# Mutating a nanobody against an AlpA family phage regulatory protein

Target, the AlpA family phage regulatory protein from Agarivorans sp. B2Z047: MRFITLKEVLKKLSISRSALYLKIQTKQMPQPIKLGARRVAWLEHEIDEVIAILANGRSSDDIQRLVENQINTRKEMLIKMGLDQS

Starting nanobody, numbered sequentially along the chain: QVQLVESGGGLVQAGGSLRLSCAASGRTSSIYAIGWFRQAPGKEREIVGAIGWISGFTYYADSVRGRVTISRDYAQNTVYLQMNSLKPEDTAVYYCAAITFENLSGTLRPSGYDYWGQGTQVTVSS

Predicted starting complex, target first:
């Protein structure tokens, strides 16, 4: 599990910051993890998975299902690791 | 619909290695992920690990981390579970399971998986 910064995400996707946050709002990209009061990061594998699924020609609906599953999976992994901070 | 068939189970000495196979057929294009699960006698079925069908991203349970590797042969629609440094407590029936894009509900619990293989027995002797 590797964290990447906003700058790294934008570079991987070749999009603007505003485009990224629109994709997050429409469930076409996963939201970041809060690391502190003003620090966020993304899980690299979640970003890479969206890229792979897009390259495979999956629909916007499939991307939304993927992103929702990524968020649920990340929560469950934190609980299993004893790191849930709900 | 998806069909899954496990193979490669058997008897192995403690400290040994074993490679399980999960051959997928049917509507394999609908698969989101393949999970490996195991069930020892008197215990609940538990996750061993999972692999994204398209992405190749892997997850491993803490109890097996560092001792197992999950991989996919895309050409053969087959997922493998390589197990090393086996212990008597790894004795169980091992299942592969699939979750599809149509029914995504979580990849870490048996209840999230719609399609299951018949299981293959792994016995680790001391």
């Amino acid at each position: 599990m590797r964290f990447i910064t906003l700058k790294e995400v934008l570079k991987k996707l070749s999009i603007s910051r505003s485009a990224l946050y629109l994709k997050i709002q429409t469930k076409q990209m996963p939201q970041p993890i809060k690391l502190g009061a003003r620090r966020v990061a993304w899980l690299e594998h979640e970003i890479d998975e969206v890229i792979a699924i897009l390259a495979n020609g999956r629909s916007s609906d499939d991307i939304q299902r993927l992103v929702e599953n990524q968020i649920n999976t990340r929560k469950e992994m934190l609980i299993k690791m004893g790191l849930d901070q709900s | 619909q998806v069909q899954l068939v496990e193979s490669g189970g058997g008897l192995v000495q403690a400290g040994g290695s074993l490679r399980l196979s999960c051959a997928a057929s049917g509507r394999t294009s609908s698969i989101y992920a393949i999970g490996w699960f195991r069930q020892a006698p008197g215990k609940e079925r538990e996750i061993v690990g999972a692999i994204g069908w398209i992405s190749g991203f892997t997850y491993y349970a803490d109890s097996v981390r560092g001792r197992v590797t999950i991989s996919r042969d895309y050409a053969q629609n087959t997922v493998y579970l390589q197990m090393n440094s086996l212990k008597p407590e790894d004795t169980a029936v091992y299942y592969c399971a699939a979750i599809t894009f149509e029914n995504l509900s979580g990849t870490l619990r048996p209840s999230g998986y719609d399609y299951w293989g018949q299981g293959t027995q792994v016995t680790v002797s001391s």

Nothing here is measured in a lab: every structure and every effect comes from computational prediction.

## Step 1: F101K

In the F101K variant, predicted recognition of the target is far poorer. Phe101, in the binder's CDR3, packs against the target's Ile53, Arg58 and Asp62, whereas lysine yields no reliable pose. Lysine could in principle pair with the aspartate, but the site seems to need a broad, nonpolar ring. The starting design remains the incumbent.

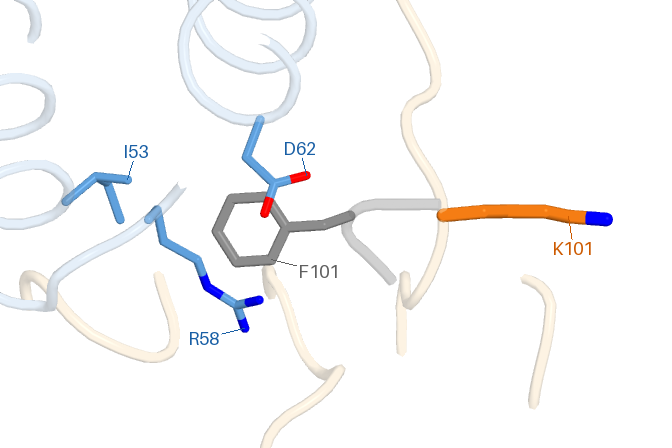
F101K on the earlier design's pose near target Ile53, Arg58 and Asp62, with the old side chain gray, the new one orange and target residues blue. The close-ups each come from a single predicted structure, whose polar contacts are dashed; a bond that most other predictions lack is treated as absent in the text.

## Step 2: S105K

For the binder carrying S105K, predicted association is on par with the incumbent. Serine and lysine alike only graze the target's Asn69, so this CDR3 side chain probably matters little. The binder's Tyr59 gains a hydrogen bond to target Lys80, while its Tyr32 loses one to Asn69. Ser105 stays.

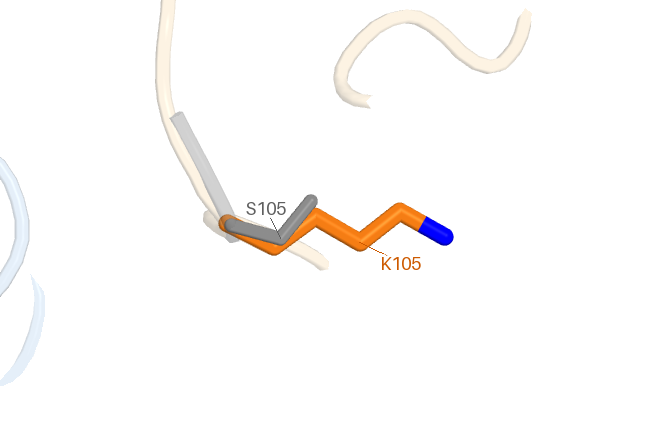
S105K, with no target residue close enough to draw.

## Step 3: I99L

I99L is predicted to bind far more tightly and becomes the incumbent. Neither side chain at this CDR3 position holds a steady contact with the target. Further along the loop, however, Leu104 gains packing on target Leu66 and Thr107 a hydrogen bond to target Asn69, while the binder's Tyr32 loses its bond to Asn69. Moving the side chain's branch point may let the loop settle better.

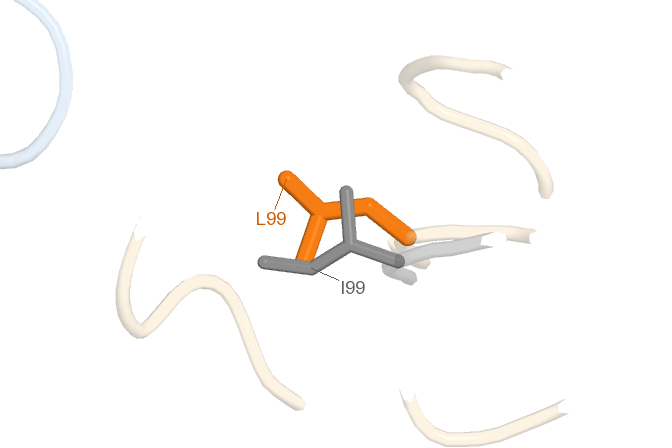
I99L, with no target residue near enough to show.

## Step 4: Y32I

The Y32I variant's predicted affinity drops sharply. Tyr32, in CDR1, hydrogen-bonds to the target's Glu49 and packs on Glu49 and Leu66; with isoleucine, no credible complex emerges. Lacking both the hydroxyl and the reach, isoleucine presumably leaves this design's hold on Glu49 too weak. Tyrosine is retained.

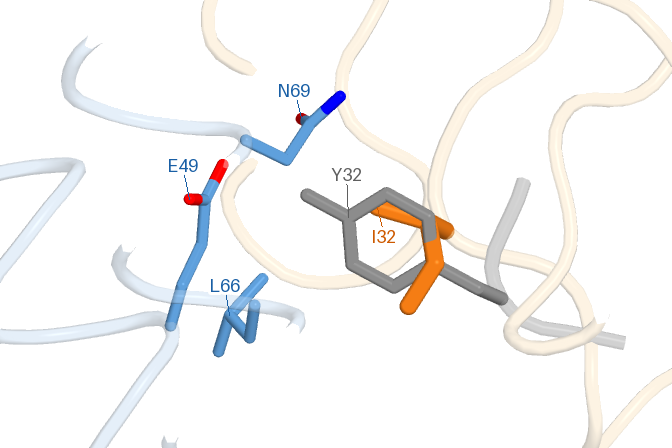
Y32I beside target Glu49, Leu66 and Asn69.

## Step 5: L108I

Taken on its own, L108I appears to disfavor binding in the prediction and is dropped. Like leucine, this CDR3 isoleucine packs on the target's Thr73 and Glu76, and it adds Met77 packing and a backbone hydrogen bond to Glu76. But the binder's Leu104 comes off target Leu66, so the local gains may cost the loop its fit elsewhere.

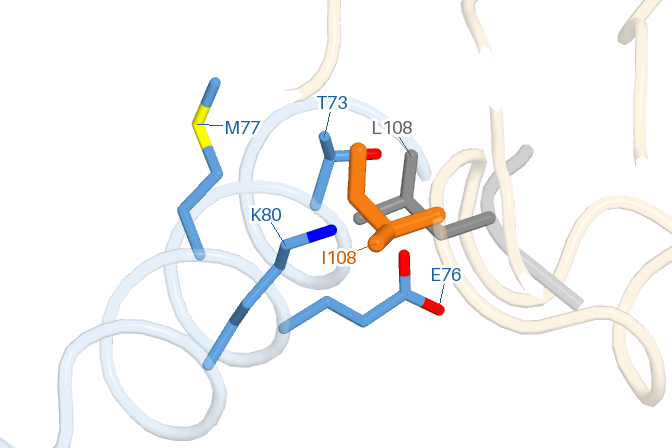
L108I beside target Thr73, Glu76, Met77 and Lys80.

## Step 6: E102N/L104Y/G106D/T107P

With E102N/L104Y/G106D/T107P, predicted recognition is much poorer, and the set is discarded. In the incumbent's CDR3, Glu102 only brushes target Arg58, Leu104 packs on target Arg65, Leu66 and Asn69, and both Thr107 and the Gly106 backbone hydrogen-bond to Asn69. The variant has no dependable pose. Added bulk, lost glycine flexibility or a rigid proline could each upset the loop, but none can be singled out.

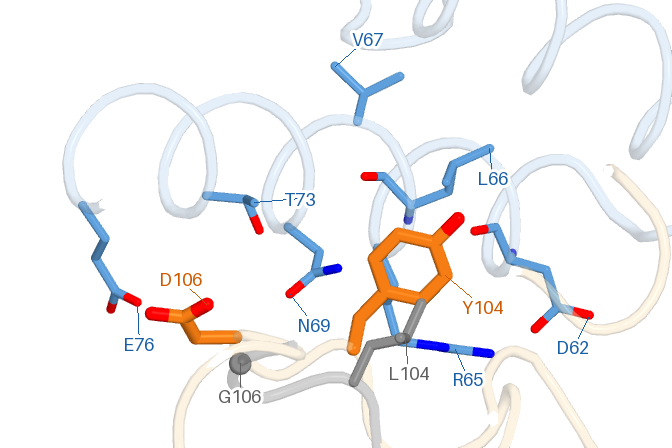
L104Y and G106D on the earlier pose, with target Asp62, Arg65, Leu66, Asn69, Thr73 and Glu76.

## Step 7: Y59L

For the binder carrying Y59L, association is predicted to be disfavored, so Tyr59 stays. Both residues at this CDR2 position pack on the target's Met77, but the binder's Leu104 again loses target Leu66. The larger aromatic side chain may help support CDR3.

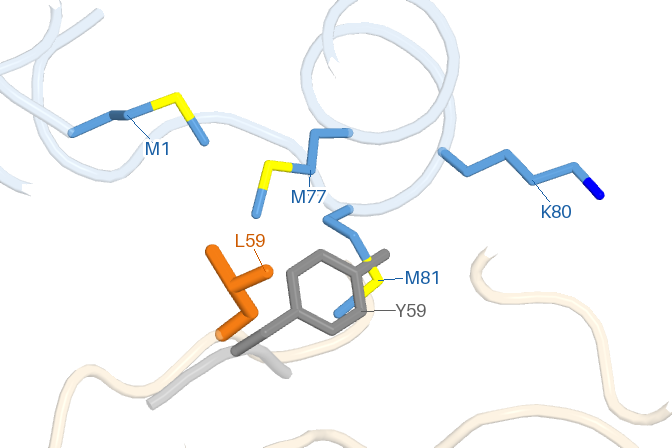
Y59L near target Met1, Met77, Lys80 and Met81.

## Step 8: F101P

F101P is predicted to be far looser than the incumbent and is not kept. Phenylalanine packs on target Ile53, Arg58 and Asp62 and makes a backbone hydrogen bond to Arg65; proline merely skims Arg65. The binder shifts, so that Tyr32 leaves target Glu49 and Leu104 leaves target Leu66. New CDR3 contacts with target Asn69, Asn72 and Thr73 do not compensate, suggesting that the ring anchors the pose.

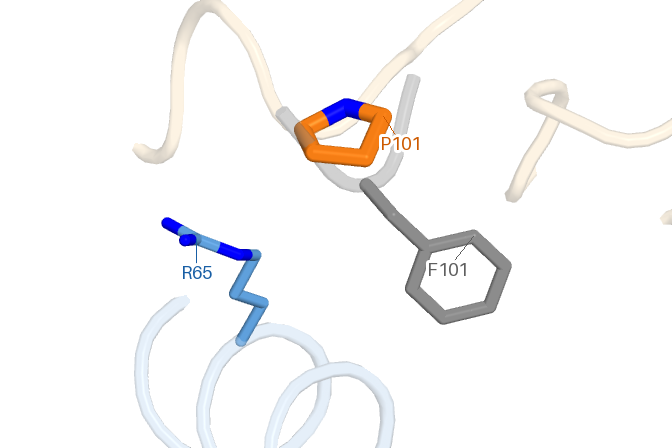
F101P near target Arg65, with the old binder laid onto the new pose.

## Step 9: F101H

The F101H variant's predicted affinity falls steeply, and Phe101 stays. Histidine gives no trustworthy pose in place of the phenylalanine's contacts with target Ile53, Arg58, Asp62 and Arg65. Since it is aromatic but smaller and polar, size and hydrophobicity probably matter as well as flatness.

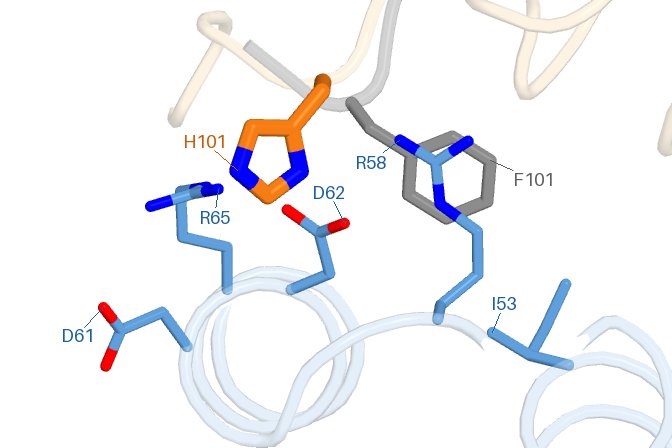
H101 from the F101H variant on the earlier pose, with target Ile53, Arg58, Asp61, Asp62 and Arg65.

## Step 10: Y59R

On its own, Y59R is predicted to disfavor binding strongly and is dropped. Arginine still packs on target Met77, but CDR3 loses both Leu104's packing on target Leu66 and Thr107's hydrogen bond to target Asn69. As with leucine, reaching Met77 is not enough, and a positive charge near target Lys80 may add a penalty.

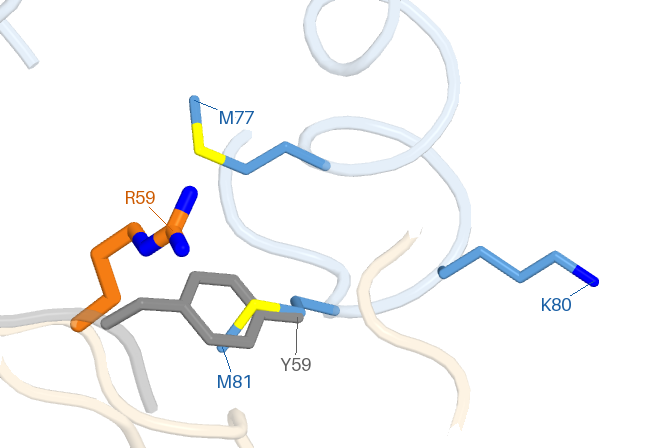
Y59R near target Met77, Lys80 and Met81.

## Step 11: S55L/G106P/T107V/R109H

In the S55L/G106P/T107V/R109H variant, predicted recognition is poorer, so the incumbent stands. In CDR2, Leu55 extends serine's packing on target Glu49 to Asp48 and Ala52, but neighboring Ile54 loses target Ala52 and Ile53. In CDR3, positions 106 and 107 give up their hydrogen bonds to target Asn69, with Val107 engaging target Thr73 instead. His109 replaces a salt bridge to target Glu76 with a hydrogen bond and packing, and the binder's Ser29 loses its backbone bond to target Arg58. The polar losses may outweigh the new contacts, though no single mutation can be blamed.

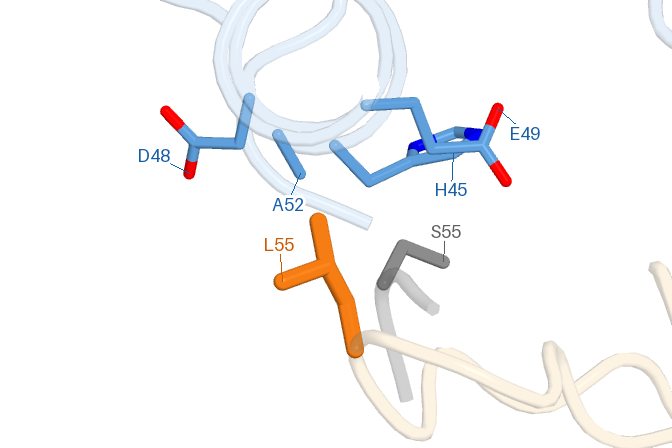
S55L beside target His45, Asp48, Glu49 and Ala52.

## Step 12: G52R/F57Q/E102N/L104A

For the binder carrying G52R/F57Q/E102N/L104A, predicted association is favored, making it the new incumbent. In CDR2, where Gly52 had no steady contact, arginine packs on and salt-bridges to target Glu49 and hydrogen-bonds to target Asn69. Gln57 keeps phenylalanine's packing on target His45 and adds Met1, while the binder's Tyr59 gains a hydrogen bond to His45.

In CDR3, Asn102 stays peripheral and Gly106 loses its bond to target Asn69. Ala104 gives up target Leu66 but packs on Arg65 and Glu68, and its backbone bonds to Asn72 and the Asn69 backbone, perhaps because a small side chain allows a closer approach. The salt bridge is an appealing explanation, but the credit belongs to the set.

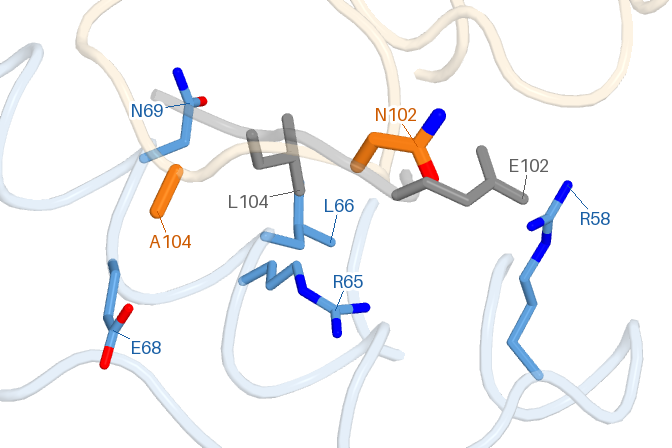
L104A and E102N with target Arg58, Arg65, Leu66, Glu68 and Asn69.

## Step 13: Q57R

Q57R is probably looser than the incumbent, by the prediction, and Gln57 stays. Arginine packs on and hydrogen-bonds to target His45 but loses Met1. Nearby, the binder's Ile54 and Ser55 lose their grip on target Glu49, and Ser55 also leaves His45. Despite some gains outside CDR2, the longer, charged side chain seems to unseat this loop.

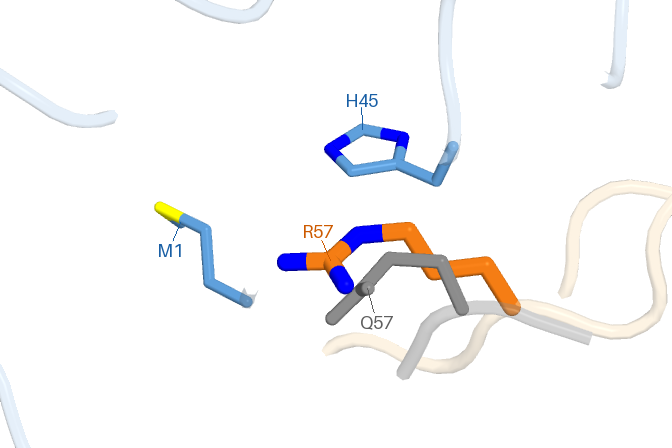
Q57R beside target Met1 and His45.

## Step 14: S55T/Q57L/N102R/S105T

The S55T/Q57L/N102R/S105T variant's predicted affinity decreases greatly, and it is set aside. Thr55 still packs on target Glu49 but loses serine's hydrogen bond to it and the contact with target His45. Leu57 loses target Met1, and the binder's Tyr59 no longer bonds to His45. Positions 102 and 105 keep much the same contacts, which points toward CDR2 without isolating a cause.

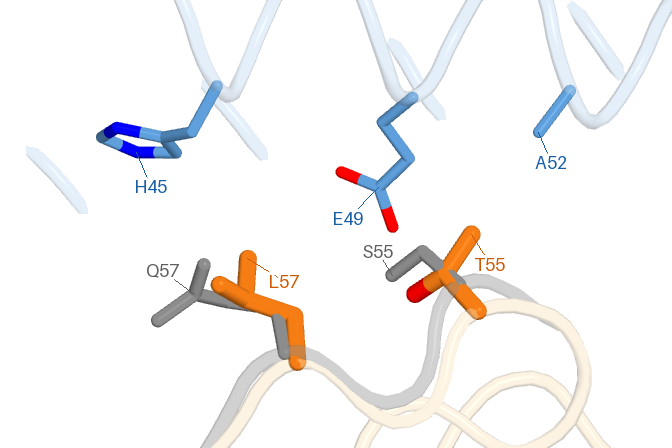
S55T and Q57L near target His45, Glu49 and Ala52, with the old binder laid onto the new pose.

## Step 15: Y32I

Applied alone to the current incumbent, Y32I is predicted to favor binding and is carried forward. By now Tyr32 only packs on target Leu66 and Asn69, and isoleucine keeps the nonpolar Leu66 contact. The same mutation was very costly in step 4, when tyrosine held target Glu49; the binder's Arg52 has plausibly taken over that job. This would explain the tolerance, though the contacts do not explain the gain.

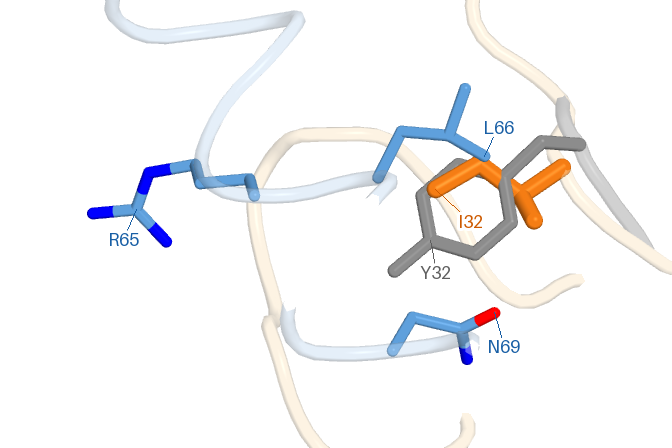
Y32I beside target Arg65, Leu66 and Asn69.

## Step 16: L108R

In the L108R variant, predicted recognition is far poorer, so Leu108 remains. Arginine keeps the backbone bond to target Glu76 and the packing on Glu76 and Met77, but loses Thr73, and the binder's Thr107 loses its bond to target Asn69. No salt bridge to Glu76 appears. Together with the isoleucine result, this suggests that leucine's shape matters as well as its hydrophobicity.

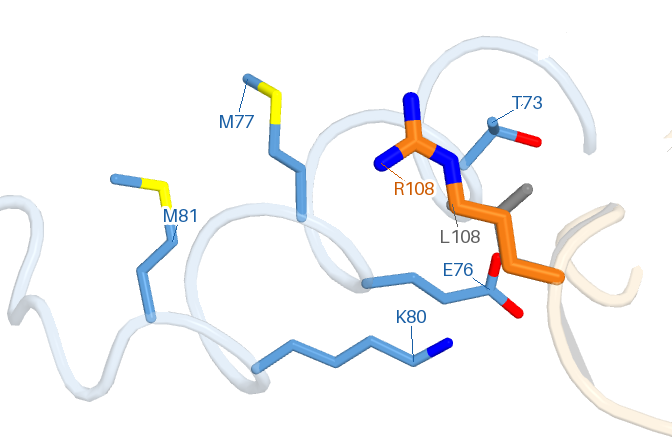
L108R among target Thr73, Glu76, Met77, Lys80 and Met81.

## Step 17: S55N

For the binder carrying S55N, predicted association is disfavored, and serine is kept. Ser55 packs on target His45 and Glu49 and hydrogen-bonds to Glu49; asparagine bonds only to the His45 backbone. The binder's Ile54 gains target Ile53, but Tyr59 loses its bond to His45. A small hydroxyl seems to fit best here.

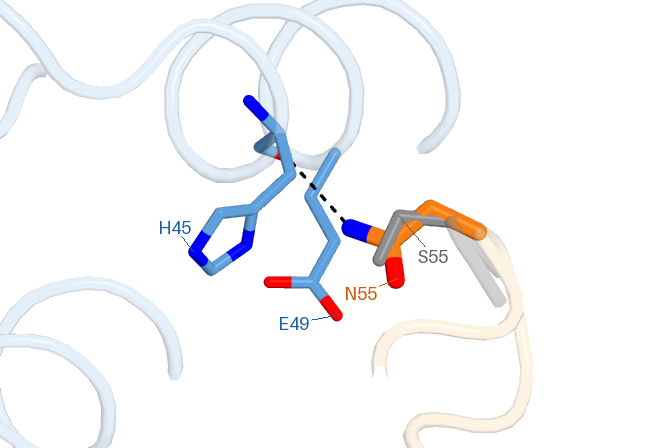
S55N beside target His45 and Glu49.

## Step 18: G106H

G106H is probably indistinguishable from the incumbent in predicted binding and is not adopted. Glycine lies loosely along target Asn69, Asn72, Thr73 and Glu76, whereas histidine packs on Glu76. The binder's Ala104 gains packing on target Arg65, but Ala104 and Thr107 lose backbone bonds to Asn69 and Thr73 respectively, and Arg109 comes off Glu76. The trade looks roughly even.

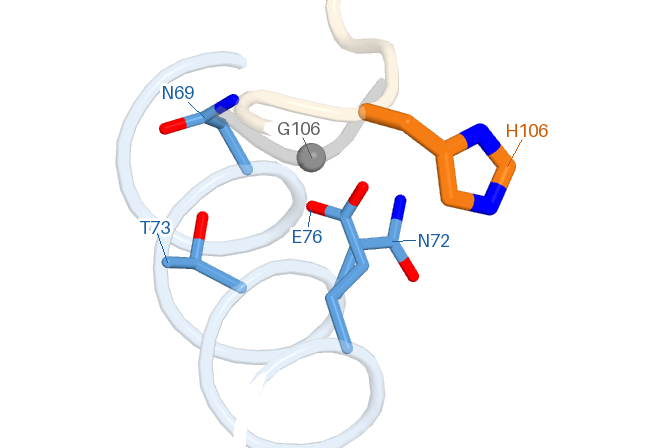
G106H near target Asn69, Asn72, Thr73 and Glu76.

## What the target asks of a binder

The best design carries Y32I/G52R/F57Q/I99L/E102N/L104A and is predicted to bind far better than the start, with a confidently modelled interface.

Final sequence: QVQLVESGGGLVQAGGSLRLSCAASGRTSSIIAIGWFRQAPGKEREIVGAIRWISGQTYYADSVRGRVTISRDYAQNTVYLQMNSLKPEDTAVYYCAALTFNNASGTLRPSGYDYWGQGTQVTVSS

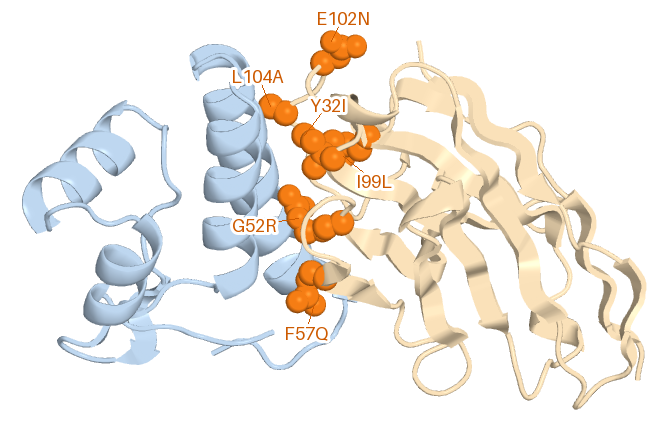
The final complex, with the target pale blue, the binder pale orange and the side chains changed from the start as orange spheres.

The predictions favor a large, nonpolar ring at binder position 101, against target Ile53, Arg58 and Asp62. They also favor a polar partner for target Glu49, supplied in the final design by Arg52 and Ser55; only in the Arg52 background does isoleucine suit position 32, against target Leu66. Around target Met1, His45 and Met77, they favor a neutral Gln57 and an aromatic Tyr59.

In CDR3, the favored arrangement has Leu99 acting indirectly, a small Ala104 with its backbone bonded to target Asn69 and Asn72, Thr107 hydrogen-bonding to Asn69 and Thr73, and Leu108 and Arg109 lying against Glu76. Positions 105 and 106 look more forgiving.

The predictions argue against lysine, proline or histidine at 101, arginine at 57, 59 or 108, leucine at 59, isoleucine at 108 and larger side chains at 55. Above all, they discourage buying a local contact at the expense of how the rest of the binder sits.